Scientist: The target is a bacterial S23 ribosomal protein: MDLAVESYEVTKDFPREEVYGLISQIRRAASSVPANIAEGHGRNATGSYVQHLKIAQGSLKELETHFILSSRLGFVSKDRIHVVMATSEEIGKMLRSLIRSLQEERNGRTT

The starting nanobody, numbered sequentially along its chain, is: QVQLQESGGGLVQAGGSLRLSCAASGSIDSILDWGWYRQAPGKQRELVAVIIRRFAVYADSVKGRFTISRDNAKNTVYLQMDSLRPEDTAVYYCNALIKNDSIRFYWGQGTQVTVSS

Predicted structure:
């Protein structure tokens, strides 16, 4: 299950003329999550990994906010975003758990 | 003490498929994530894929063609490589972020993948 693909598929149904900027922001935030995970992992150092994982967390929160707004404005149904919001929650739990493990091991002094 | 062992590399024709495996052994409390990297001659090592639990991230160059998966019972990660191209030719390395007494990245020794045209 790929957050970026799900977000792209959901935003295909948005009314483009009225919400082009919001679609762009959703897709950017969704792509930023995996990009930061990959960048942090490629640094191959746990301190740098934590830094990028925290950036991914911020992008995930931004994405969730945009989808909630889109639903409240009527651009997308609650049912249509249910899957992508569940995916976002699972990734959020994974990121929190991983960051906690790395920070406890490294002590807060290392970053 | 912790060792990562890749297998499944080899020679394959363009358009073909290979499945790489990497098994971790030794003193392991848990494996937090797995990665596949590759390095072609004269190039820098590049990320191919990462898997954290069930969440996978891919390099753009392999999206839609490669699939990373894991078997936690066997402490093994896989890379299914489909629609192989000559530019996929490289030494493929697995790594893992492993918790035991500490949390560290461990690396395999690499396995050669050669894609002939």

All structures and binding outcomes here are computer predictions, not measurements.

Should changing the nanobody's asparagine 95 to histidine be avoided?

Colleague: Yes, predicted binding drops. Asn95, in CDR3, only grazes target His41 and Asn44. Histidine packs against the first and hydrogen-bonds to the second, so the contacts don't explain the loss.

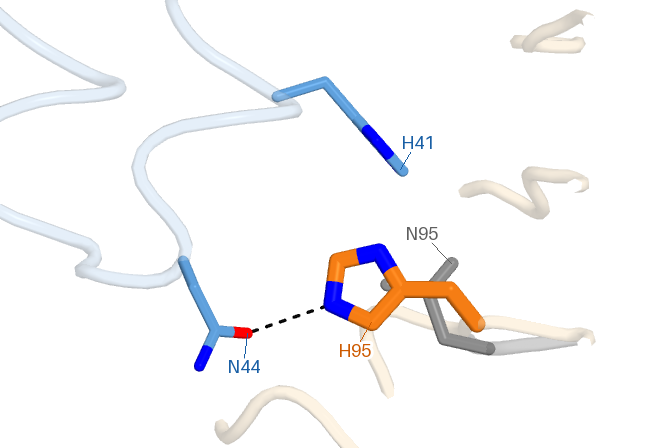
Asparagine 95 to histidine near target His41 and Asn44, with the old side chain gray, the new one orange and target residues blue. Each close-up shows one of several predicted models, with close polar atoms joined by dashes; the text follows the consensus of the predictions, so the two can differ.

Scientist: Does isoleucine 52 to tyrosine sacrifice binding strength?

Colleague: Yes, predicted strength falls sharply. Ile52, in CDR2, rests on the target's hydrophobic Met94 and Leu98. Tyrosine yields no reliable complex, perhaps because that patch needs a closely matched shape.

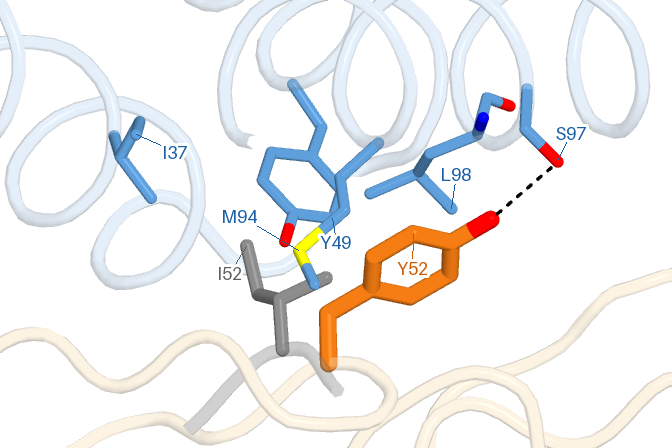
Isoleucine 52 to tyrosine near target Met94 and Leu98.

Scientist: What do aspartate 33 to tyrosine and phenylalanine 105 to serine do together?

Colleague: They badly erode predicted binding. Asp33, in CDR1, hydrogen-bonds to target His41 and Tyr49, while Phe105, in CDR3, covers both, plus Asn44 and Ala45. The variant has no convincing pose, and either change could be responsible.

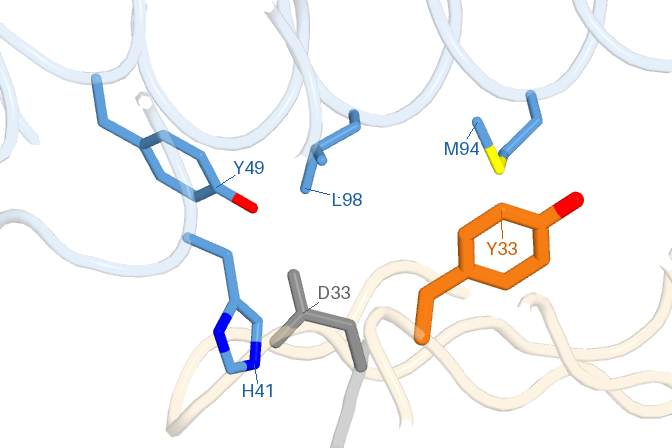
Aspartate 33 to tyrosine near target His41 and Tyr49.

Scientist: How would you classify phenylalanine 55 to glutamate, leucine 97 to methionine and phenylalanine 105 to leucine, combined?

Colleague: Predicted binding is greatly decreased, with no dependable pose. In the lead, CDR2's Phe55 lies against target Ile37, Ile91 and Met94, and Leu97 and Phe105 touch target Tyr49. Losing two rings and putting charge on a greasy patch may both hurt.

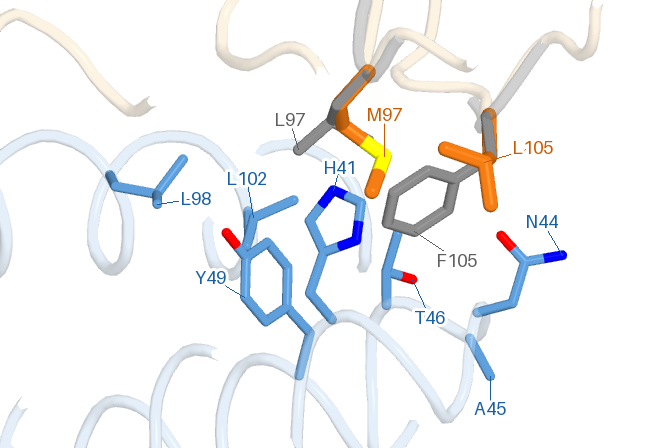
Phenylalanine 105 to leucine and leucine 97 to methionine, overlaid on the earlier pose near target His41 and Tyr49.

Scientist: Is isoleucine 52 to threonine worth synthesizing for tighter binding?

Colleague: No, it is expected to bind far worse, and no trustworthy complex forms. Threonine keeps the branching but is shorter and polar, probably a poor cover for target Met94 and Leu98.

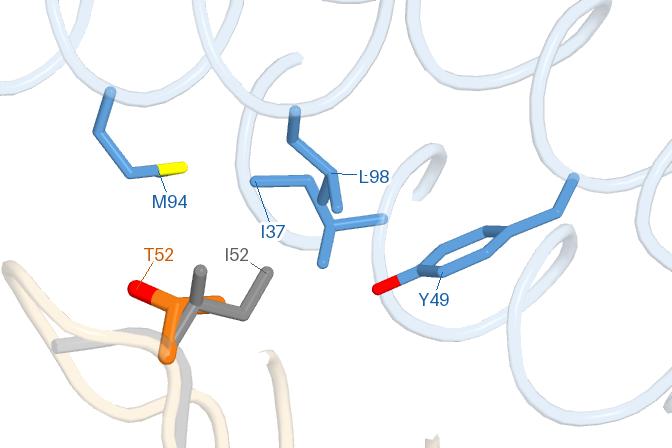
Isoleucine 52 to threonine, overlaid on the earlier pose near target Met94 and Leu98.

Scientist: Should I avoid isoleucine 103 to phenylalanine?

Colleague: Yes, modelled binding drops steeply. This CDR3 residue keeps target Leu102 and Glu105 and adds Ser101, but the nanobody's Phe55 trades target Ile37 for Glu90. The bulkier ring may nudge the whole binder out of position.

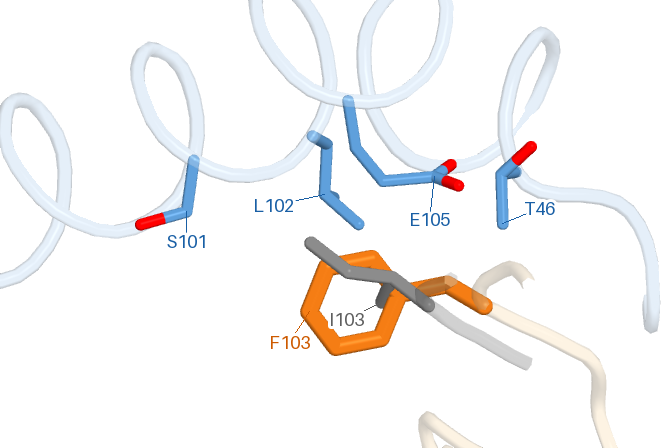
Isoleucine 103 to phenylalanine near target Ser101, Leu102 and Glu105.

Scientist: Does serine 102 to histidine cost any strength?

Colleague: No, predicted strength is roughly preserved. This CDR3 serine just brushes target Glu105. Histidine hydrogen-bonds to it without evident benefit, so the current lead stays.

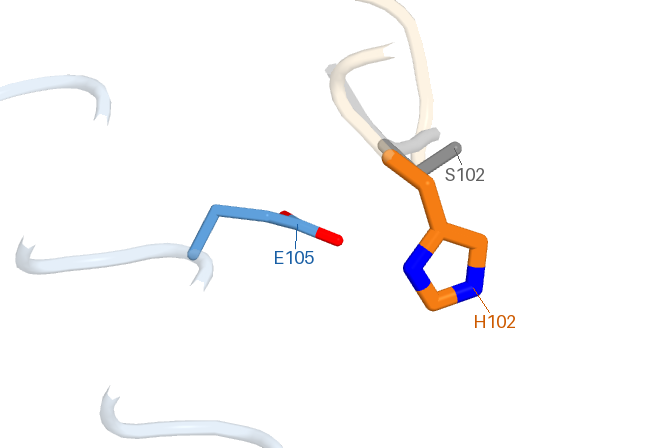
Serine 102 to histidine near target Glu105.

Scientist: Briefly, how does aspartate 33 to histidine change binding?

Colleague: It severely weakens predicted binding. No reliable pose remains, so the ring may be too bulky where aspartate hydrogen-bonds to target His41 and Tyr49.

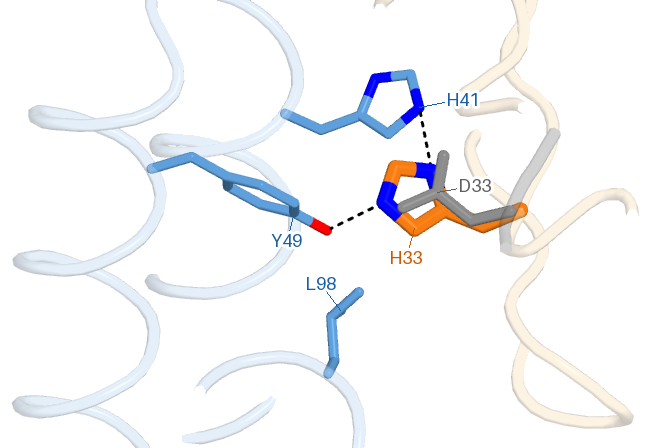
Aspartate 33 to histidine near target His41, Tyr49 and Leu98.

Scientist: With phenylalanine 55 to arginine, is binding increased, decreased or unchanged?

Colleague: Greatly decreased in the prediction, with no credible complex. Target Ile37, Ile91 and Met94 probably suit a ring much better than a flexible, charged chain.

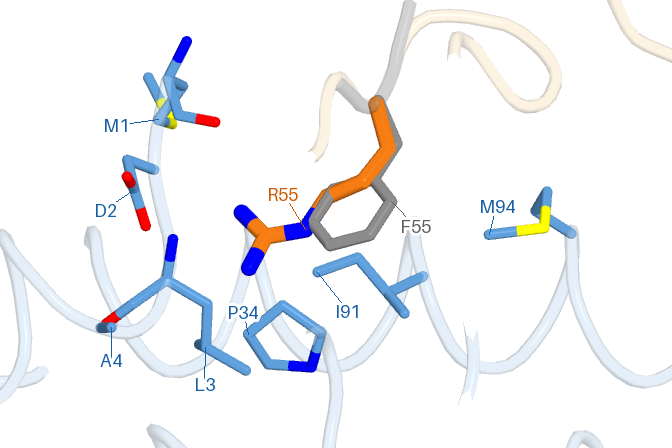
Phenylalanine 55 to arginine, overlaid on the earlier pose near target Pro34, Ile91 and Met94.

Scientist: Is aspartate 33 to threonine worth making?

Colleague: Yes, predicted binding improves, and this becomes the current lead. Threonine gives up target Tyr49 but keeps the His41 hydrogen bond and packs against His41 and Leu98. A small side chain offering both hydroxyl and methyl seems to suit this mixed surface. The nanobody's Phe105 also gains contact with target Gly42 and Arg43.

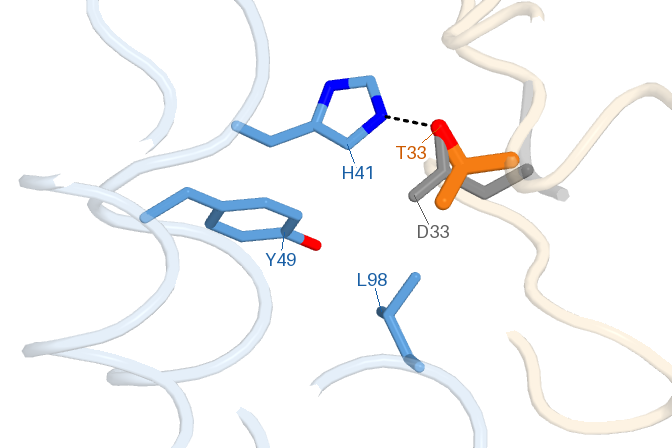
Aspartate 33 to threonine near target His41, Tyr49 and Leu98.

Scientist: Should valine 50 to isoleucine with phenylalanine 55 to tyrosine be avoided?

Colleague: No, the pair boosts predicted binding and is carried forward. In CDR2, the longer Ile50 adds target Ala38 to its His41 contact, and Tyr55 reaches target Ile37 as well as Ile91 and Met94. Fuller packing may explain the gain, though neither change can claim it alone.

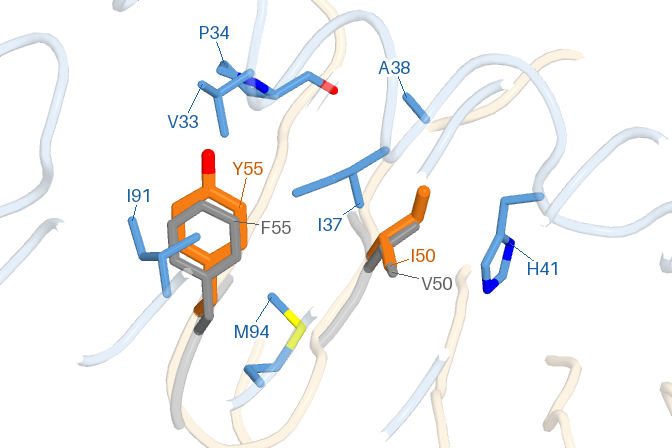
Valine 50 to isoleucine and phenylalanine 55 to tyrosine near target Ile37, Ala38, His41, Ile91 and Met94.

Scientist: Does tryptophan 34 to tyrosine with isoleucine 50 to histidine sacrifice strength?

Colleague: Yes, a great deal, by the prediction. Either ring at CDR1 position 34 merely skims target His41. His50 adds target Ile37, but the nanobody's Thr33 loses target Leu98. A polar ring may fit poorly at 50, or losing tryptophan may unsettle the nanobody's core.

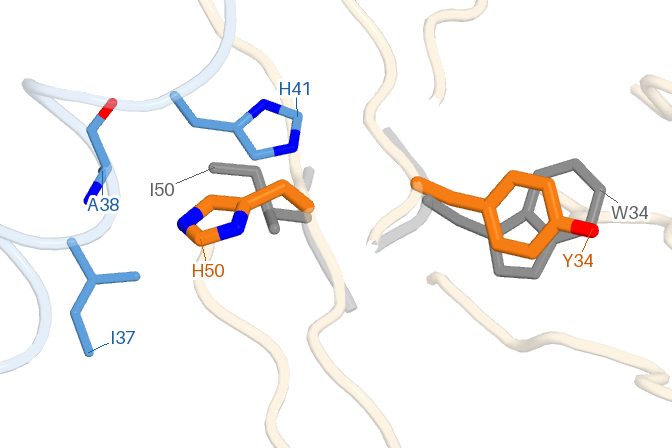
Tryptophan 34 to tyrosine and isoleucine 50 to histidine near target Ile37, Ala38 and His41.

Scientist: What is the joint effect of arginine 53 to valine, tyrosine 55 to glutamine and serine 102 to tyrosine?

Colleague: They erode predicted binding. In CDR2, Val53 loses arginine's hydrogen bond to target Ser97 and most of its Met94 contact, while Gln55 lets go of target Ile37. Tyr102 hardly meets the target. The thinner CDR2 interface is a plausible cause.

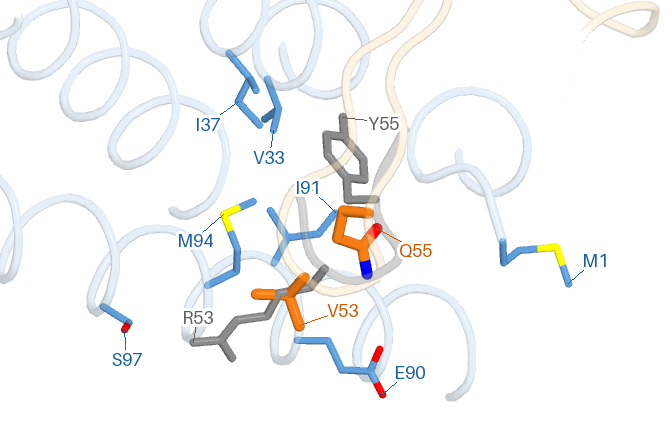
Arginine 53 to valine and tyrosine 55 to glutamine near target Ile37, Met94 and Ser97.

Scientist: How would you classify threonine 33 to leucine with isoleucine 103 to tyrosine?

Colleague: Predicted binding is much decreased, without a dependable pose. Leucine cannot make threonine's hydrogen bond to target His41, and tyrosine puts a ring beside target Leu102, where phenylalanine already fares badly. Either could contribute.

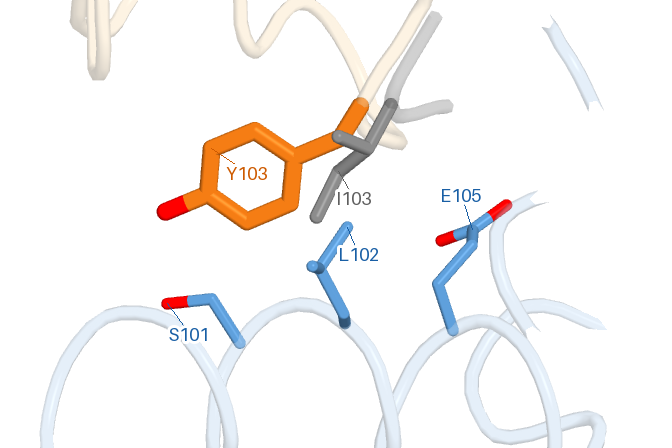
Isoleucine 103 to tyrosine, overlaid on the earlier pose near target Ser101, Leu102 and Glu105.

Scientist: Is a variant with serine 30 to arginine, isoleucine 98 to valine and phenylalanine 105 to tyrosine worth synthesizing?

Colleague: Yes, it is expected to bind better and becomes the current lead. Arg30 reaches from CDR1 to hydrogen-bond with target Ser101, where serine had no lasting contact. Tyr105 keeps the ring against target His41, Gly42 and Arg43 and hydrogen-bonds to Gly42's backbone. Position 98 stays off the interface. The nanobody's Lys99 gains a salt bridge to target Glu104 and a bond to Ser101's backbone, though Arg53 loses its bond to target Ser97. The credit can't be divided.

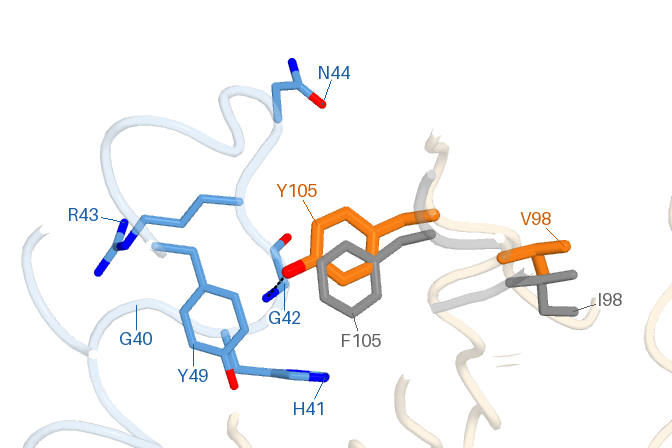
Isoleucine 98 to valine and phenylalanine 105 to tyrosine, with target His41, Gly42 and Arg43.

Scientist: Should I avoid combining isoleucine 52 to leucine, isoleucine 103 to leucine and tyrosine 105 to histidine?

Colleague: Yes, predicted binding plunges. Leu103 and His105 add hydrogen bonds, but Leu52 loses target Leu98, and Lys99 loses its links to target Ser101 and Glu104. The extra bonds apparently don't make up for the disturbed fit.

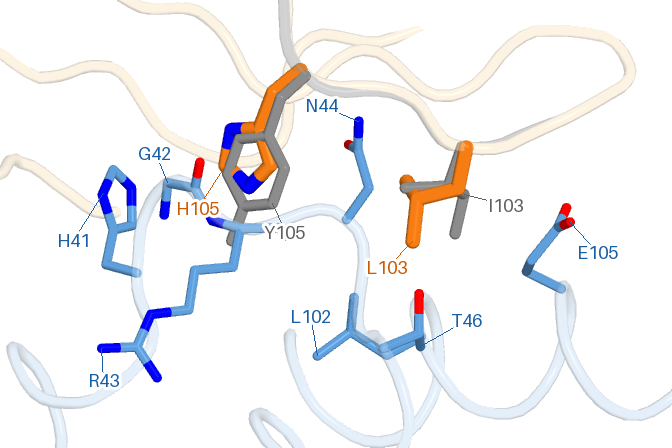
Isoleucine 103 to leucine and tyrosine 105 to histidine near target His41, Gly42, Arg43, Leu102 and Glu105.

Scientist: Does isoleucine 52 to proline with isoleucine 103 to threonine give up strength?

Colleague: Yes, predicted strength collapses, and no convincing complex forms. Both changes shrink side chains that cover target Met94, Leu98 or Leu102, and proline may also distort CDR2.

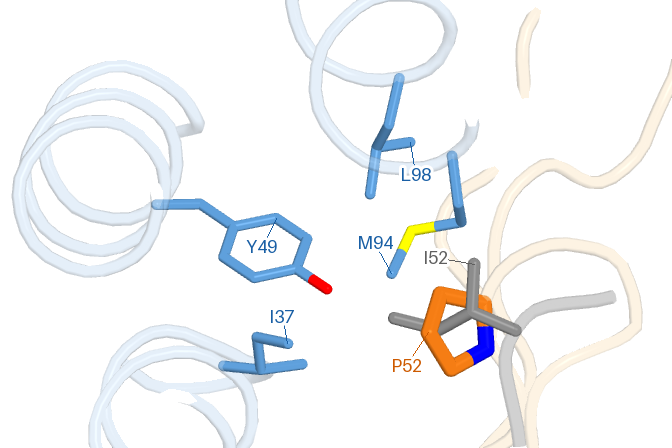
Isoleucine 52 to proline near target Met94 and Leu98.

Scientist: What do isoleucine 50 to glutamine and tyrosine 105 to aspartate do?

Colleague: They sharply reduce predicted binding, leaving no reliable pose. Ile50 and Tyr105 both rest against target His41, and these polar replacements probably cannot supply that packing.

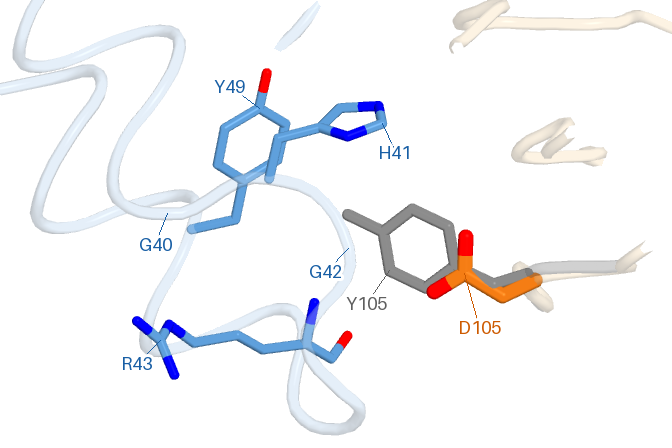
Tyrosine 105 to aspartate, overlaid on the earlier pose near target His41, Gly42 and Arg43.

Scientist: Which design comes out best?

Colleague: The one carrying Arg30, Thr33, Ile50, Tyr55, Val98 and Tyr105. It is predicted to bind far better than the start, with a confidently modelled interface.

Its sequence is: QVQLQESGGGLVQAGGSLRLSCAASGSIDRILTWGWYRQAPGKQRELVAIIIRRYAVYADSVKGRFTISRDNAKNTVYLQMDSLRPEDTAVYYCNALVKNDSIRYYWGQGTQVTVSS

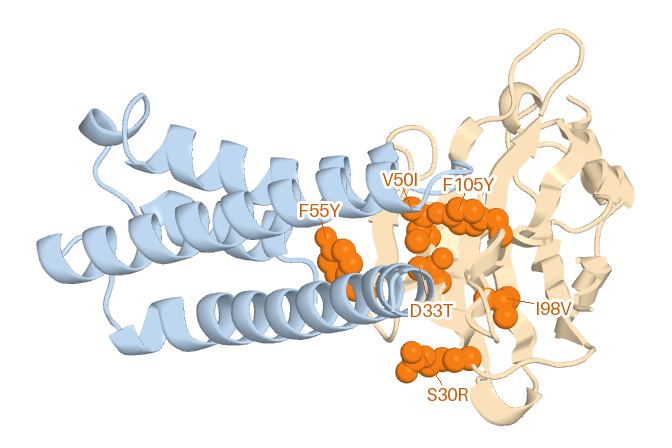
The final complex, with the target pale blue, the nanobody pale orange and side chains that differ from the start as orange spheres.

Scientist: So what does this target want from a binder?

Colleague: The predictions favor close hydrophobic packing on its helices: isoleucine at nanobody position 52 against target Met94 and Leu98, isoleucine at 103 against Leu102, and an aromatic ring at 55 over Ile37, Ile91 and Met94.

Around target His41, they favor a small hydrogen-bonding threonine at nanobody position 33, the framework's hydrogen-bonding Tyr37, an aliphatic side chain at 50, and phenylalanine or tyrosine at 105. The binder's Arg30 and Lys99 add polar links to target Ser101 and Glu104, though their separate value is untested.

They disfavor bulk at 33, rings at 103, charge at 55 and every replacement tried at 52. An added hydrogen bond is not enough in itself, as histidine at 95 and 102 shows.